Researcher: Which surface of the target does the binder cover?

Modeller: The target is ImmR, a helix-turn-helix transcriptional regulator from Bacillota. The three-helix minibinder covers a phenylalanine-bearing face of its C-terminal helix, flanked by glutamates, and reaches onto its N-terminal helices. All structures and outcomes here are computed predictions, not assay measurements.

Researcher: The target sequence is MNILGKRIKQLREENHLNQIELAKTLNISNTTLSQYETGQRVPSDDVKIKICKIFNVTLDYLLGVSETRNYETETIAAHHDGEEFTNEELEEIEAFKEFVKSRRNK

The starting binder is SDEEEEAAAIKELARLLTKMRGLRRSIIVVMNDDDDEEVNKAVIRELLSDLITHYNLFRSLAKKMGFSHPGLDRILYEYAKFKDDVKKILAQ

This is the structural model for those sequences.
């Protein structure tokens, strides 16, 4: 079973991207992306690295060497906030979280 | 019920925000790519179109529900600014 293709598809779906959108980002055809996800074609190292950057995962995770997407474990918790999300993204997440909290207290 | 409708709307806002964040990441990746400039601009135009659509859905749902909060205002402002900045870059 092709773990690389399954993880590409899983990451794409978790981020609410369809195949056309991810293919555009990777500058490949929709057909080529479909072949990566089904295991019919193996992406180049450059494409693998791009996928890792887009979804903030390690190459080891993408290739099935590790079950850890990035260093999110308790042993590196301080790095997870910076490694997984940018400071701008963390501010955005916190802003939405504060809104949700305001609805619960209403 | 009103509680179920509000919860569903908040869940949808969260989904839309996650999509918008992914589209923003994708645009930034392509903007920093050192490949063919015109190919990259064409890709960015398509991603920007998708971002604008999701931004409008997010804004419209928040307005429909009467949601008002500094956190939502900040999110809307930052994405509106990002969309405008990308439009300016594409016009160069």
């Amino acid at each position: 079973m092709n773990i690389l293709g399954k993880r590409i598809k899983q990451l794409r779906e978790e981020n609410h991207l369809n195949q056309i959108e991810l293919a555009k980002t990777l500058n490949i055809s929709n057909t080529t992306l479909s072949q990566y996800e089904t295991g019919q074609r193996v992406p180049s190292d450059d494409v693998k690295i791009k996928i890792c950057k887009i979804f903030n995962v390690t190459l080891d995770y993408l290739l099935g060497v590790s079950e850890t997407r990035n260093y999110e474990t308790e042993t590196i918790a301080a790095h997870h906030d910076g490694e997984e999300f940018t400071n701008e993204e963390l501010e955005e997440i916190e802003a939405f979280k504060e809104f949700v909290k305001s609805r619960r207290n209403k | 019920s009103d509680e179920e409708e509000e919860a569903a709307a908040i869940k949808e806002l969260a989904r839309l925000l996650t999509k918008m964040r992914g589209l923003r990441r994708s645009i930034i990746v392509v903007m920093n790519d050192d490949d063919d400039e015109e190919v990259n601009k064409a890709v960015i135009r398509e991603l920007l179109s998708d971002l604008i659509t999701h931004y409008n859905l997010f804004r419209s749902l928040a307005k429909k529900m009467g949601f008002s909060h500094p956190g939502l205002d900040r999110i809307l402002y930052e994405y509106a600014k990002f969309k405008d900045d990308v439009k300016k870059i594409l016009a160069q």

What about Arg24Tyr + Leu72Tyr + Tyr79Gln? Binder Arg24 and Tyr79 both contact target Glu92, and Leu72 rests on target Phe96 and Phe99.

Modeller: Predicted affinity falls sharply, and the binder has no reliable placement. Losing a salt bridge and crowding the phenylalanines could both matter.

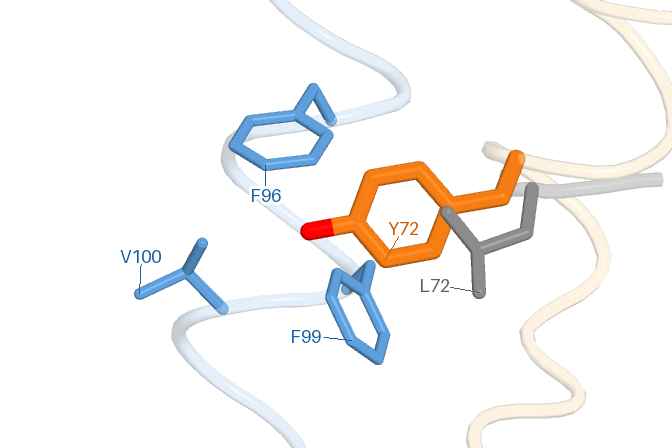
Leu72Tyr is overlaid on the earlier pose near target Phe96 and Phe99, with the old side chain gray, the new orange and target residues blue. Only one of the repeated predictions is pictured each time, with dashes for its possible hydrogen bonds; some don't hold up in repeat predictions, and the text doesn't count them.

Researcher: And Ile10Leu + Lys19Leu? Binder Ile10 lies against target Phe99 and Arg103, while Lys19 pairs with target Glu21.

Modeller: Predicted affinity is lower and the pose is uncertain. Either the altered branching or the lost charge may be responsible.

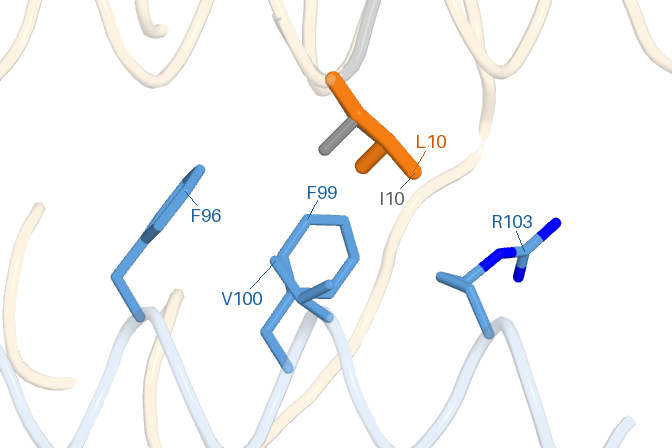
Ile10Leu is overlaid on the earlier pose near target Phe99 and Arg103.

Researcher: What does Gly71Ala + Leu72Asn do? Binder Gly71 grazes target Ala95, beside Leu72's phenylalanine contacts.

Modeller: Predicted affinity falls a long way, with no dependable pose. Polar asparagine probably suits the aromatic patch poorly, though alanine may contribute.

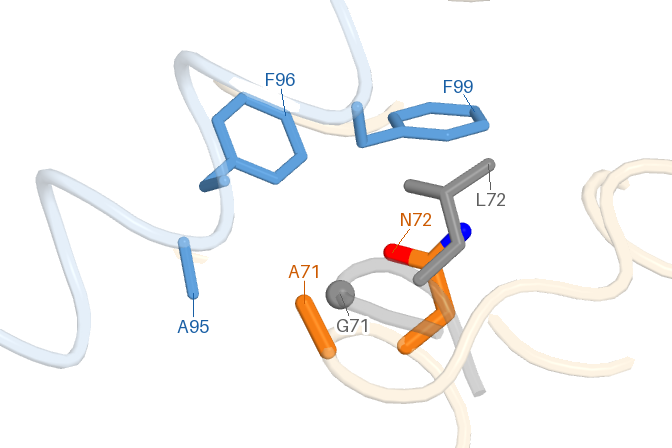
Gly71Ala and Leu72Asn appear with target Ala95, Phe96 and Phe99.

Researcher: How about Ile10Lys + Ala14Pro + Lys19Ala? Besides the Ile10 and Lys19 contacts, this involves binder Ala14, which touches target Phe96.

Modeller: Predicted affinity is much lower, and the placement is unclear. Proline tends to disrupt helices and lysine brings positive charge near target Arg103, so several causes are plausible.

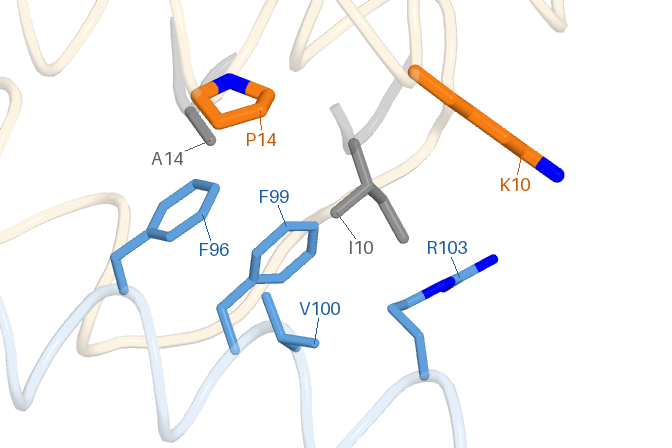
Ile10Lys and Ala14Pro are overlaid on the earlier pose near target Phe96, Phe99 and Arg103.

Researcher: And Ile10Glu + Asp33Asn? Binder Ile10 meets target Phe99 and Arg103, and loop residue Asp33 brushes target Lys50.

Modeller: Predicted affinity falls, again without a trustworthy pose. Isoleucine's shape may matter, but every mutant at position 10 so far carries other substitutions.

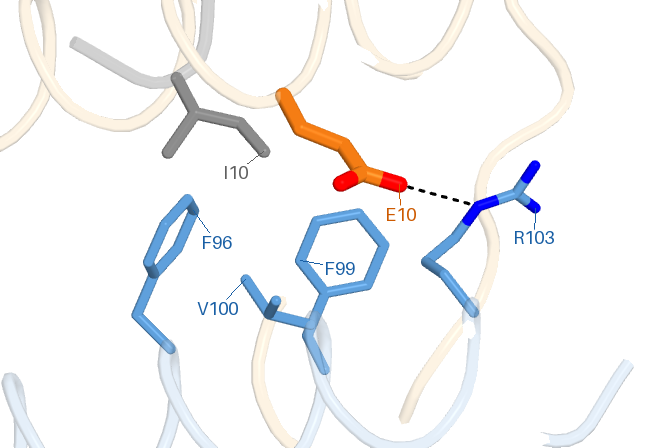
Ile10Glu appears with target Phe99 and Arg103.

Researcher: What about Lys19Arg alone, at the salt bridge to target Glu21?

Modeller: Predicted affinity is about unchanged. The pose moves, and arginine only skims target His16, so that salt bridge seems dispensable in this mutant.

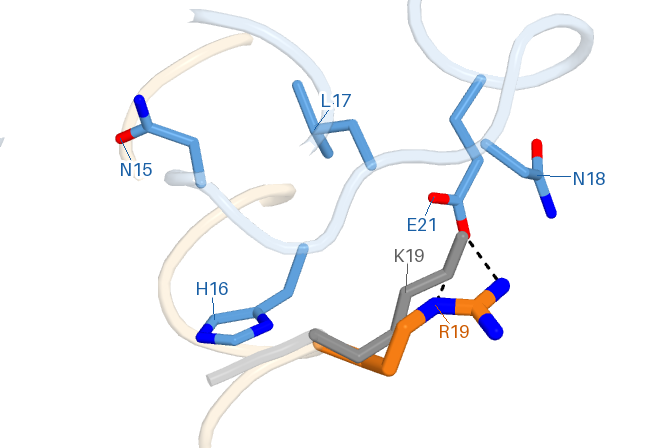
Lys19Arg appears with target His16 and Glu21.

Researcher: Consider Arg15Ile + Thr18Gln + Leu72Tyr. Binder Arg15 has no consistent partner, Thr18 touches target His16, and Leu72 meets the phenylalanines.

Modeller: Predicted affinity falls steeply, leaving the pose unresolved. All the mutants replacing Leu72 fare badly, which suggests leucine fits there, although none isolates it.

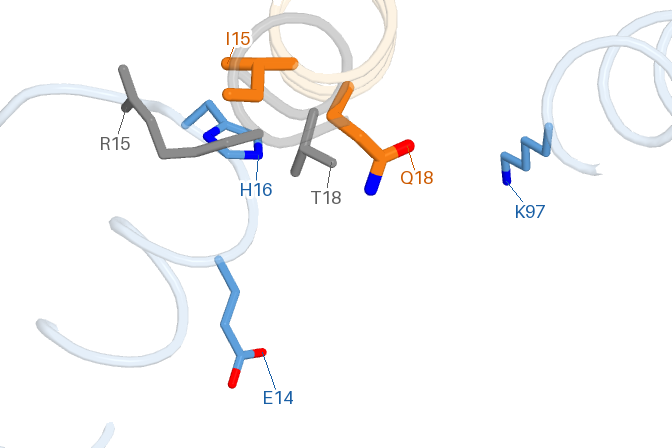
Arg15Ile and Thr18Gln appear with target Glu14, His16 and Lys97.

Researcher: And Asp35Glu, in a binder loop with no regular target contact?

Modeller: Predicted affinity holds roughly level. Glutamate keeps the charge and finds no lasting partner either.

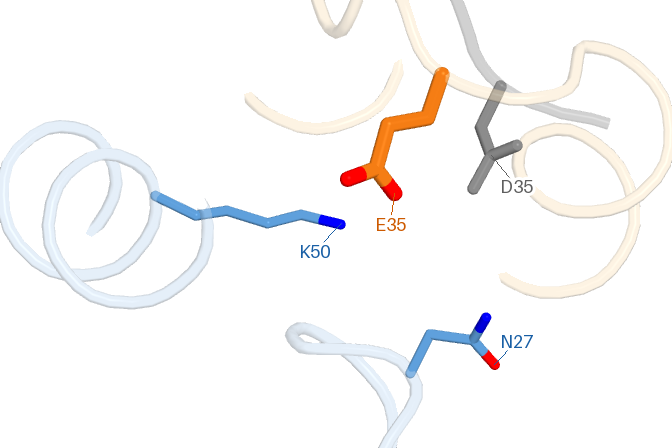
Asp35Glu appears with target Asn27 and Lys50.

Researcher: What about His69Tyr? This binder loop residue rests against target Glu98 and Phe99.

Modeller: Predicted affinity is lower, with no convincing placement. The larger ring may not fit, but there are no reliable contacts to confirm that.

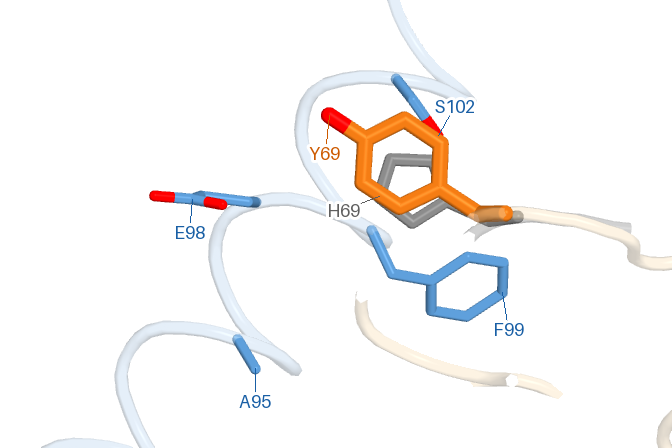
His69Tyr appears with target Glu98 and Phe99.

Researcher: How does Glu78His fare? Binder Glu78, in the third helix, sits close to target Glu88.

Modeller: Predicted affinity rises, making this the best design so far. Histidine touches target Glu92 and hydrogen-bonds to it, though binder Arg21 leaves target Ile93. Trading repulsion between negative charges for a hydrogen bond likely helps.

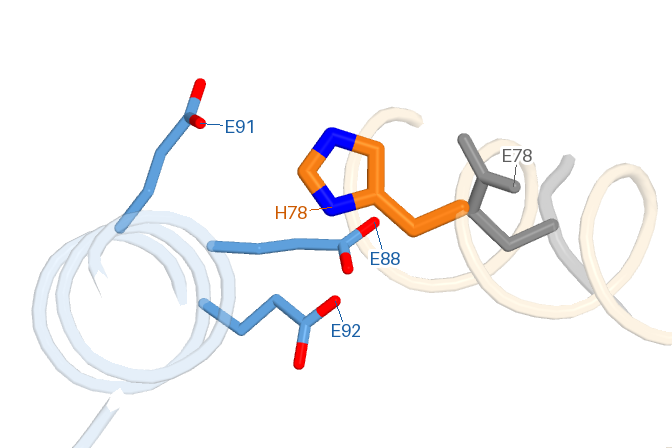
Glu78His appears with target Glu88, Glu91 and Glu92.

Researcher: On that background, what about Ile75Leu? Binder Ile75 spans target Glu92, Ala95 and Phe96.

Modeller: Predicted affinity falls. Leucine retains only Phe96, suggesting that isoleucine's branch near the backbone fills this spot better.

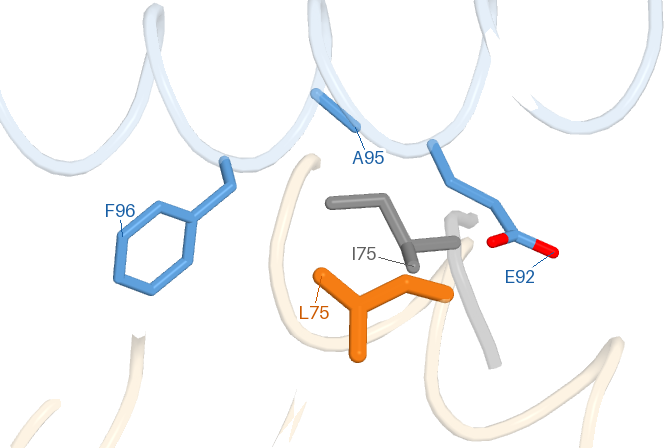
Ile75Leu appears with target Glu92, Ala95 and Phe96.

Researcher: And Ser26Leu + Val39His? Binder Ser26, in the first helix, scarcely reaches target Ile54, and Val39, in the second, has no stable partner.

Modeller: Predicted affinity is much higher, and both substitutions carry forward. Leucine nestles among target Leu17, Glu21, Leu22, Thr25 and Ile54, while histidine hydrogen-bonds to target Asn27. Binder Leu23 also reaches target Leu17. Filling a largely hydrophobic pocket probably helps, but the two contributions cannot be separated.

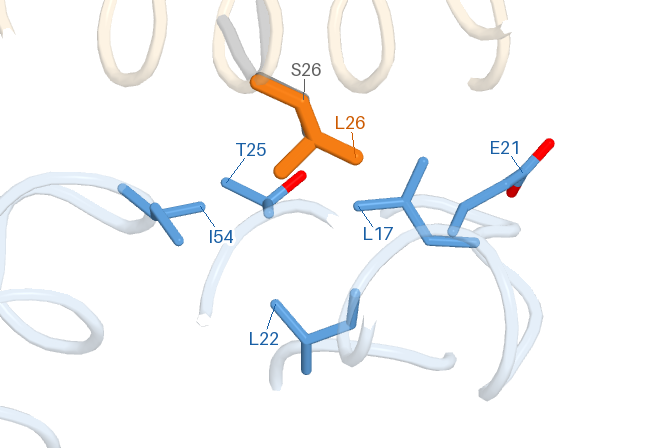
Ser26Leu appears with target Leu17, Leu22 and Ile54, the old binder overlaid on the new pose.

Researcher: What about Lys19Arg + Val43Thr? Binder Lys19 now contacts target His16 as well as Glu21, and Val43 touches target Lys24.

Modeller: Predicted affinity hardly moves, so neither is kept. Arginine preserves the salt bridge and a hydrogen bond to the His16 backbone, and threonine still meets Lys24. The replacements apparently do similar jobs.

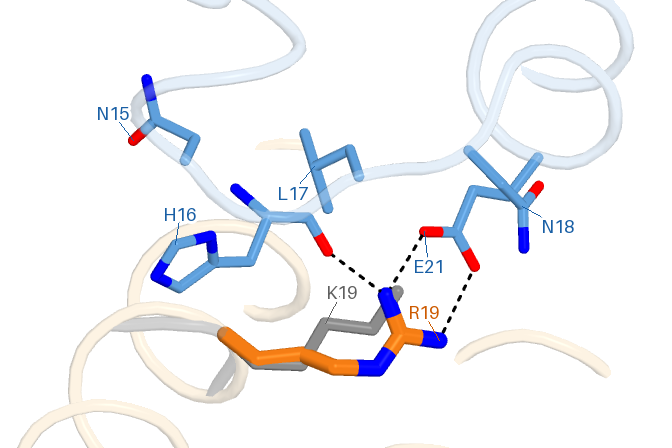
Lys19Arg appears with target His16 and Glu21.

Researcher: And Val29Ala + Arg74Lys? Binder Val29 lies on target Thr25 and Ile54, and Arg74 pairs with target Glu98.

Modeller: Predicted affinity rises, and this becomes the best design so far. Alanine keeps Ile54, lysine pairs with target Glu91 instead, and binder Arg25 gains contact with Ile54. Binder Leu17 and Arg21 lose target Glu92, so the contacts do not clearly explain the gain.

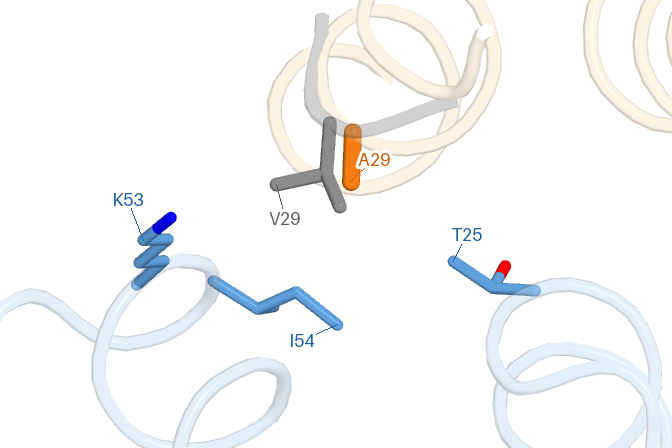
Val29Ala appears with target Thr25, Lys53 and Ile54.

Researcher: How about Lys19Arg + Ile28Lys + Asp33Ser? Binder Lys19 holds target His16 and Glu21, Ile28 has no steady partner, and Asp33 grazes target Lys50.

Modeller: Predicted affinity is higher, and all three are kept. Arg19 maintains lysine's contacts, Lys28 forms a salt bridge with target Glu88, and Ser33 has no regular contact. Binder Asp35 and His39 also settle against target Asn27. The new charge pair is a plausible cause, since Lys19Arg made little difference earlier, but it is not isolated.

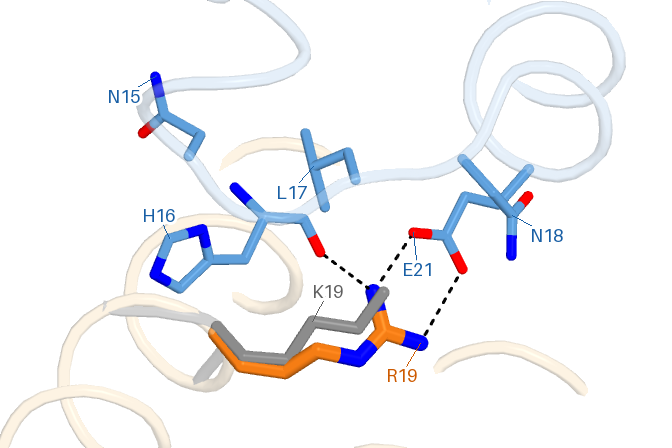
Lys19Arg appears with target His16, Asn18 and Glu21.

Researcher: What does Leu26Ile do? Binder Leu26 occupies the pocket around target Leu17, Leu22 and Ile54.

Modeller: Predicted affinity falls sharply. Isoleucine touches only target Leu17 and Thr25, and binder Arg25 loses its hold on target Phe55. The pocket seems to need leucine's reach, with its branch farther from the backbone.

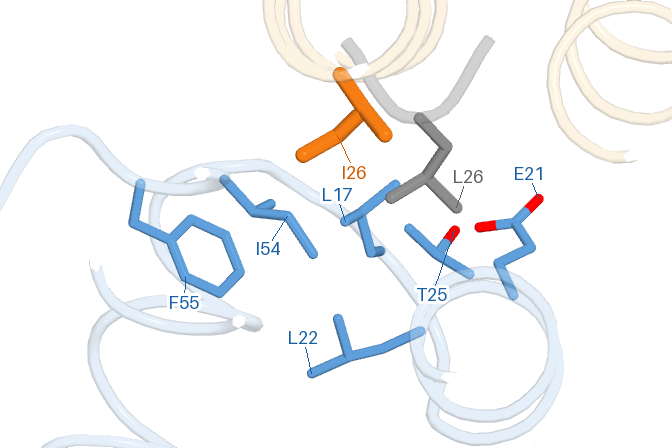
Leu26Ile appears with target Leu17, Leu22, Thr25 and Ile54.

Researcher: And Asp50Arg? Binder Asp50, in the second helix, sits near the similarly charged target Glu21.

Modeller: Predicted affinity is far lower. Arginine does form a salt bridge with Glu21, but binder Arg25 again loses target Phe55. The bulkier residue may disturb the neighbouring fit by more than the charge pair repays.

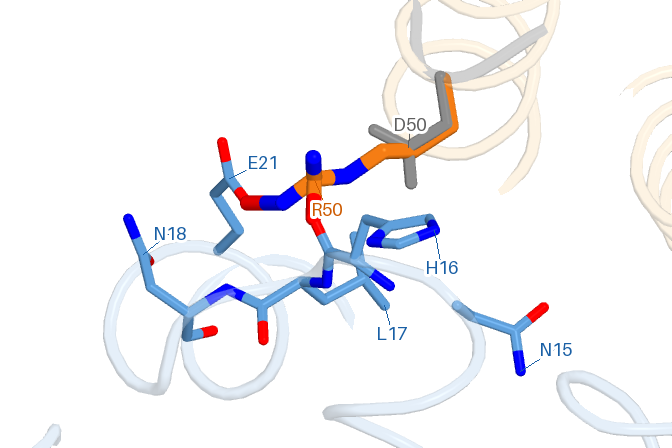
Asp50Arg appears with target Asn18 and Glu21, the old binder overlaid on the new pose.

Researcher: What about Arg21Tyr? Binder Arg21 lies along target Phe85 and Glu89.

Modeller: Predicted affinity falls heavily. The binder shifts, tyrosine meets target Asn56 instead, and binder Thr18 and Arg19 lose contacts with target His16. A long, flexible, positive side chain probably suits this acidic surface better than a rigid ring.

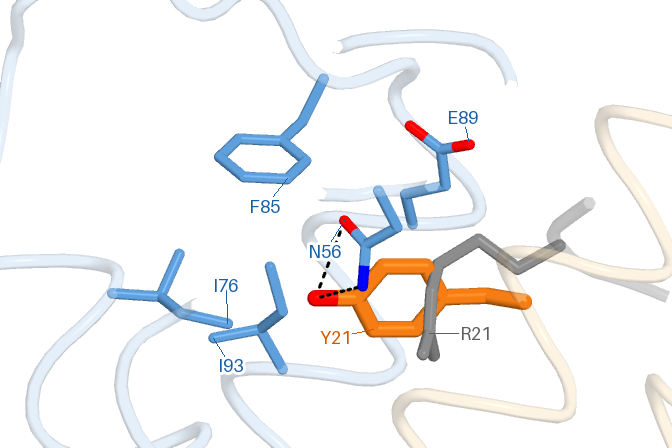
Arg21Tyr appears with target Asn56, Phe85 and Glu89.

Researcher: Which design is best overall?

Modeller: It carries Lys19Arg + Ser26Leu + Ile28Lys + Val29Ala + Asp33Ser + Val39His + Arg74Lys + Glu78His. Its predicted affinity is far higher than the starting binder's, and its interface is modelled with confidence.

Its sequence is SDEEEEAAAIKELARLLTRMRGLRRLIKAVMNSDDDEEHNKAVIRELLSDLITHYNLFRSLAKKMGFSHPGLDKILYHYAKFKDDVKKILAQ

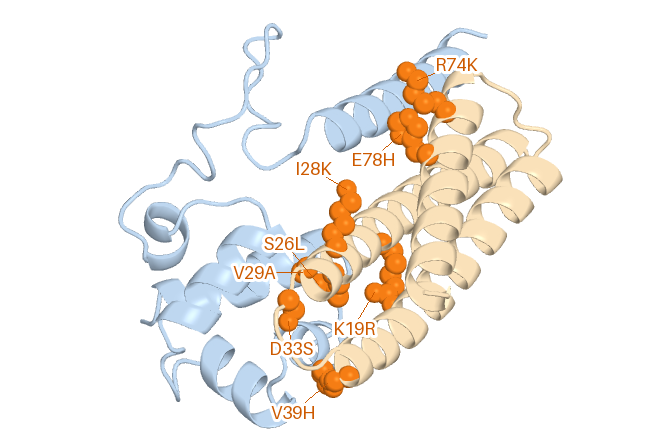
The final complex shows the target in pale blue and the binder in pale orange, with side chains that differ from the start as orange spheres.

Researcher: So what does this target want from a binder?

Modeller: The predictions favor two well-fitted hydrophobic patches. Binder Ile10, Leu13, Ala14, Leu17, Leu72 and Ile75 cover the face around target Phe96 and Phe99, with His69 at its edge. Binder Leu26 fills the pocket at target Leu17, Leu22 and Ile54, with small Ala29 alongside. Shape matters: position 26 prefers leucine and position 75 isoleucine.

Between the patches, target Glu88, Glu89 and Glu92 are met by positive or hydrogen-bonding side chains: binder Arg21, Arg24, Arg25, Lys28 and His78. Binder His39 hydrogen-bonds to target Asn27, and position 19 accepts lysine or arginine.

The predictions disfavor glutamate at binder position 78 and tyrosine at 21 or 69. Less certainly, they argue against replacing Ile10 or Leu72, or putting proline in the first helix. They also disfavor arginine at 50, where a new salt bridge comes with lost contacts elsewhere.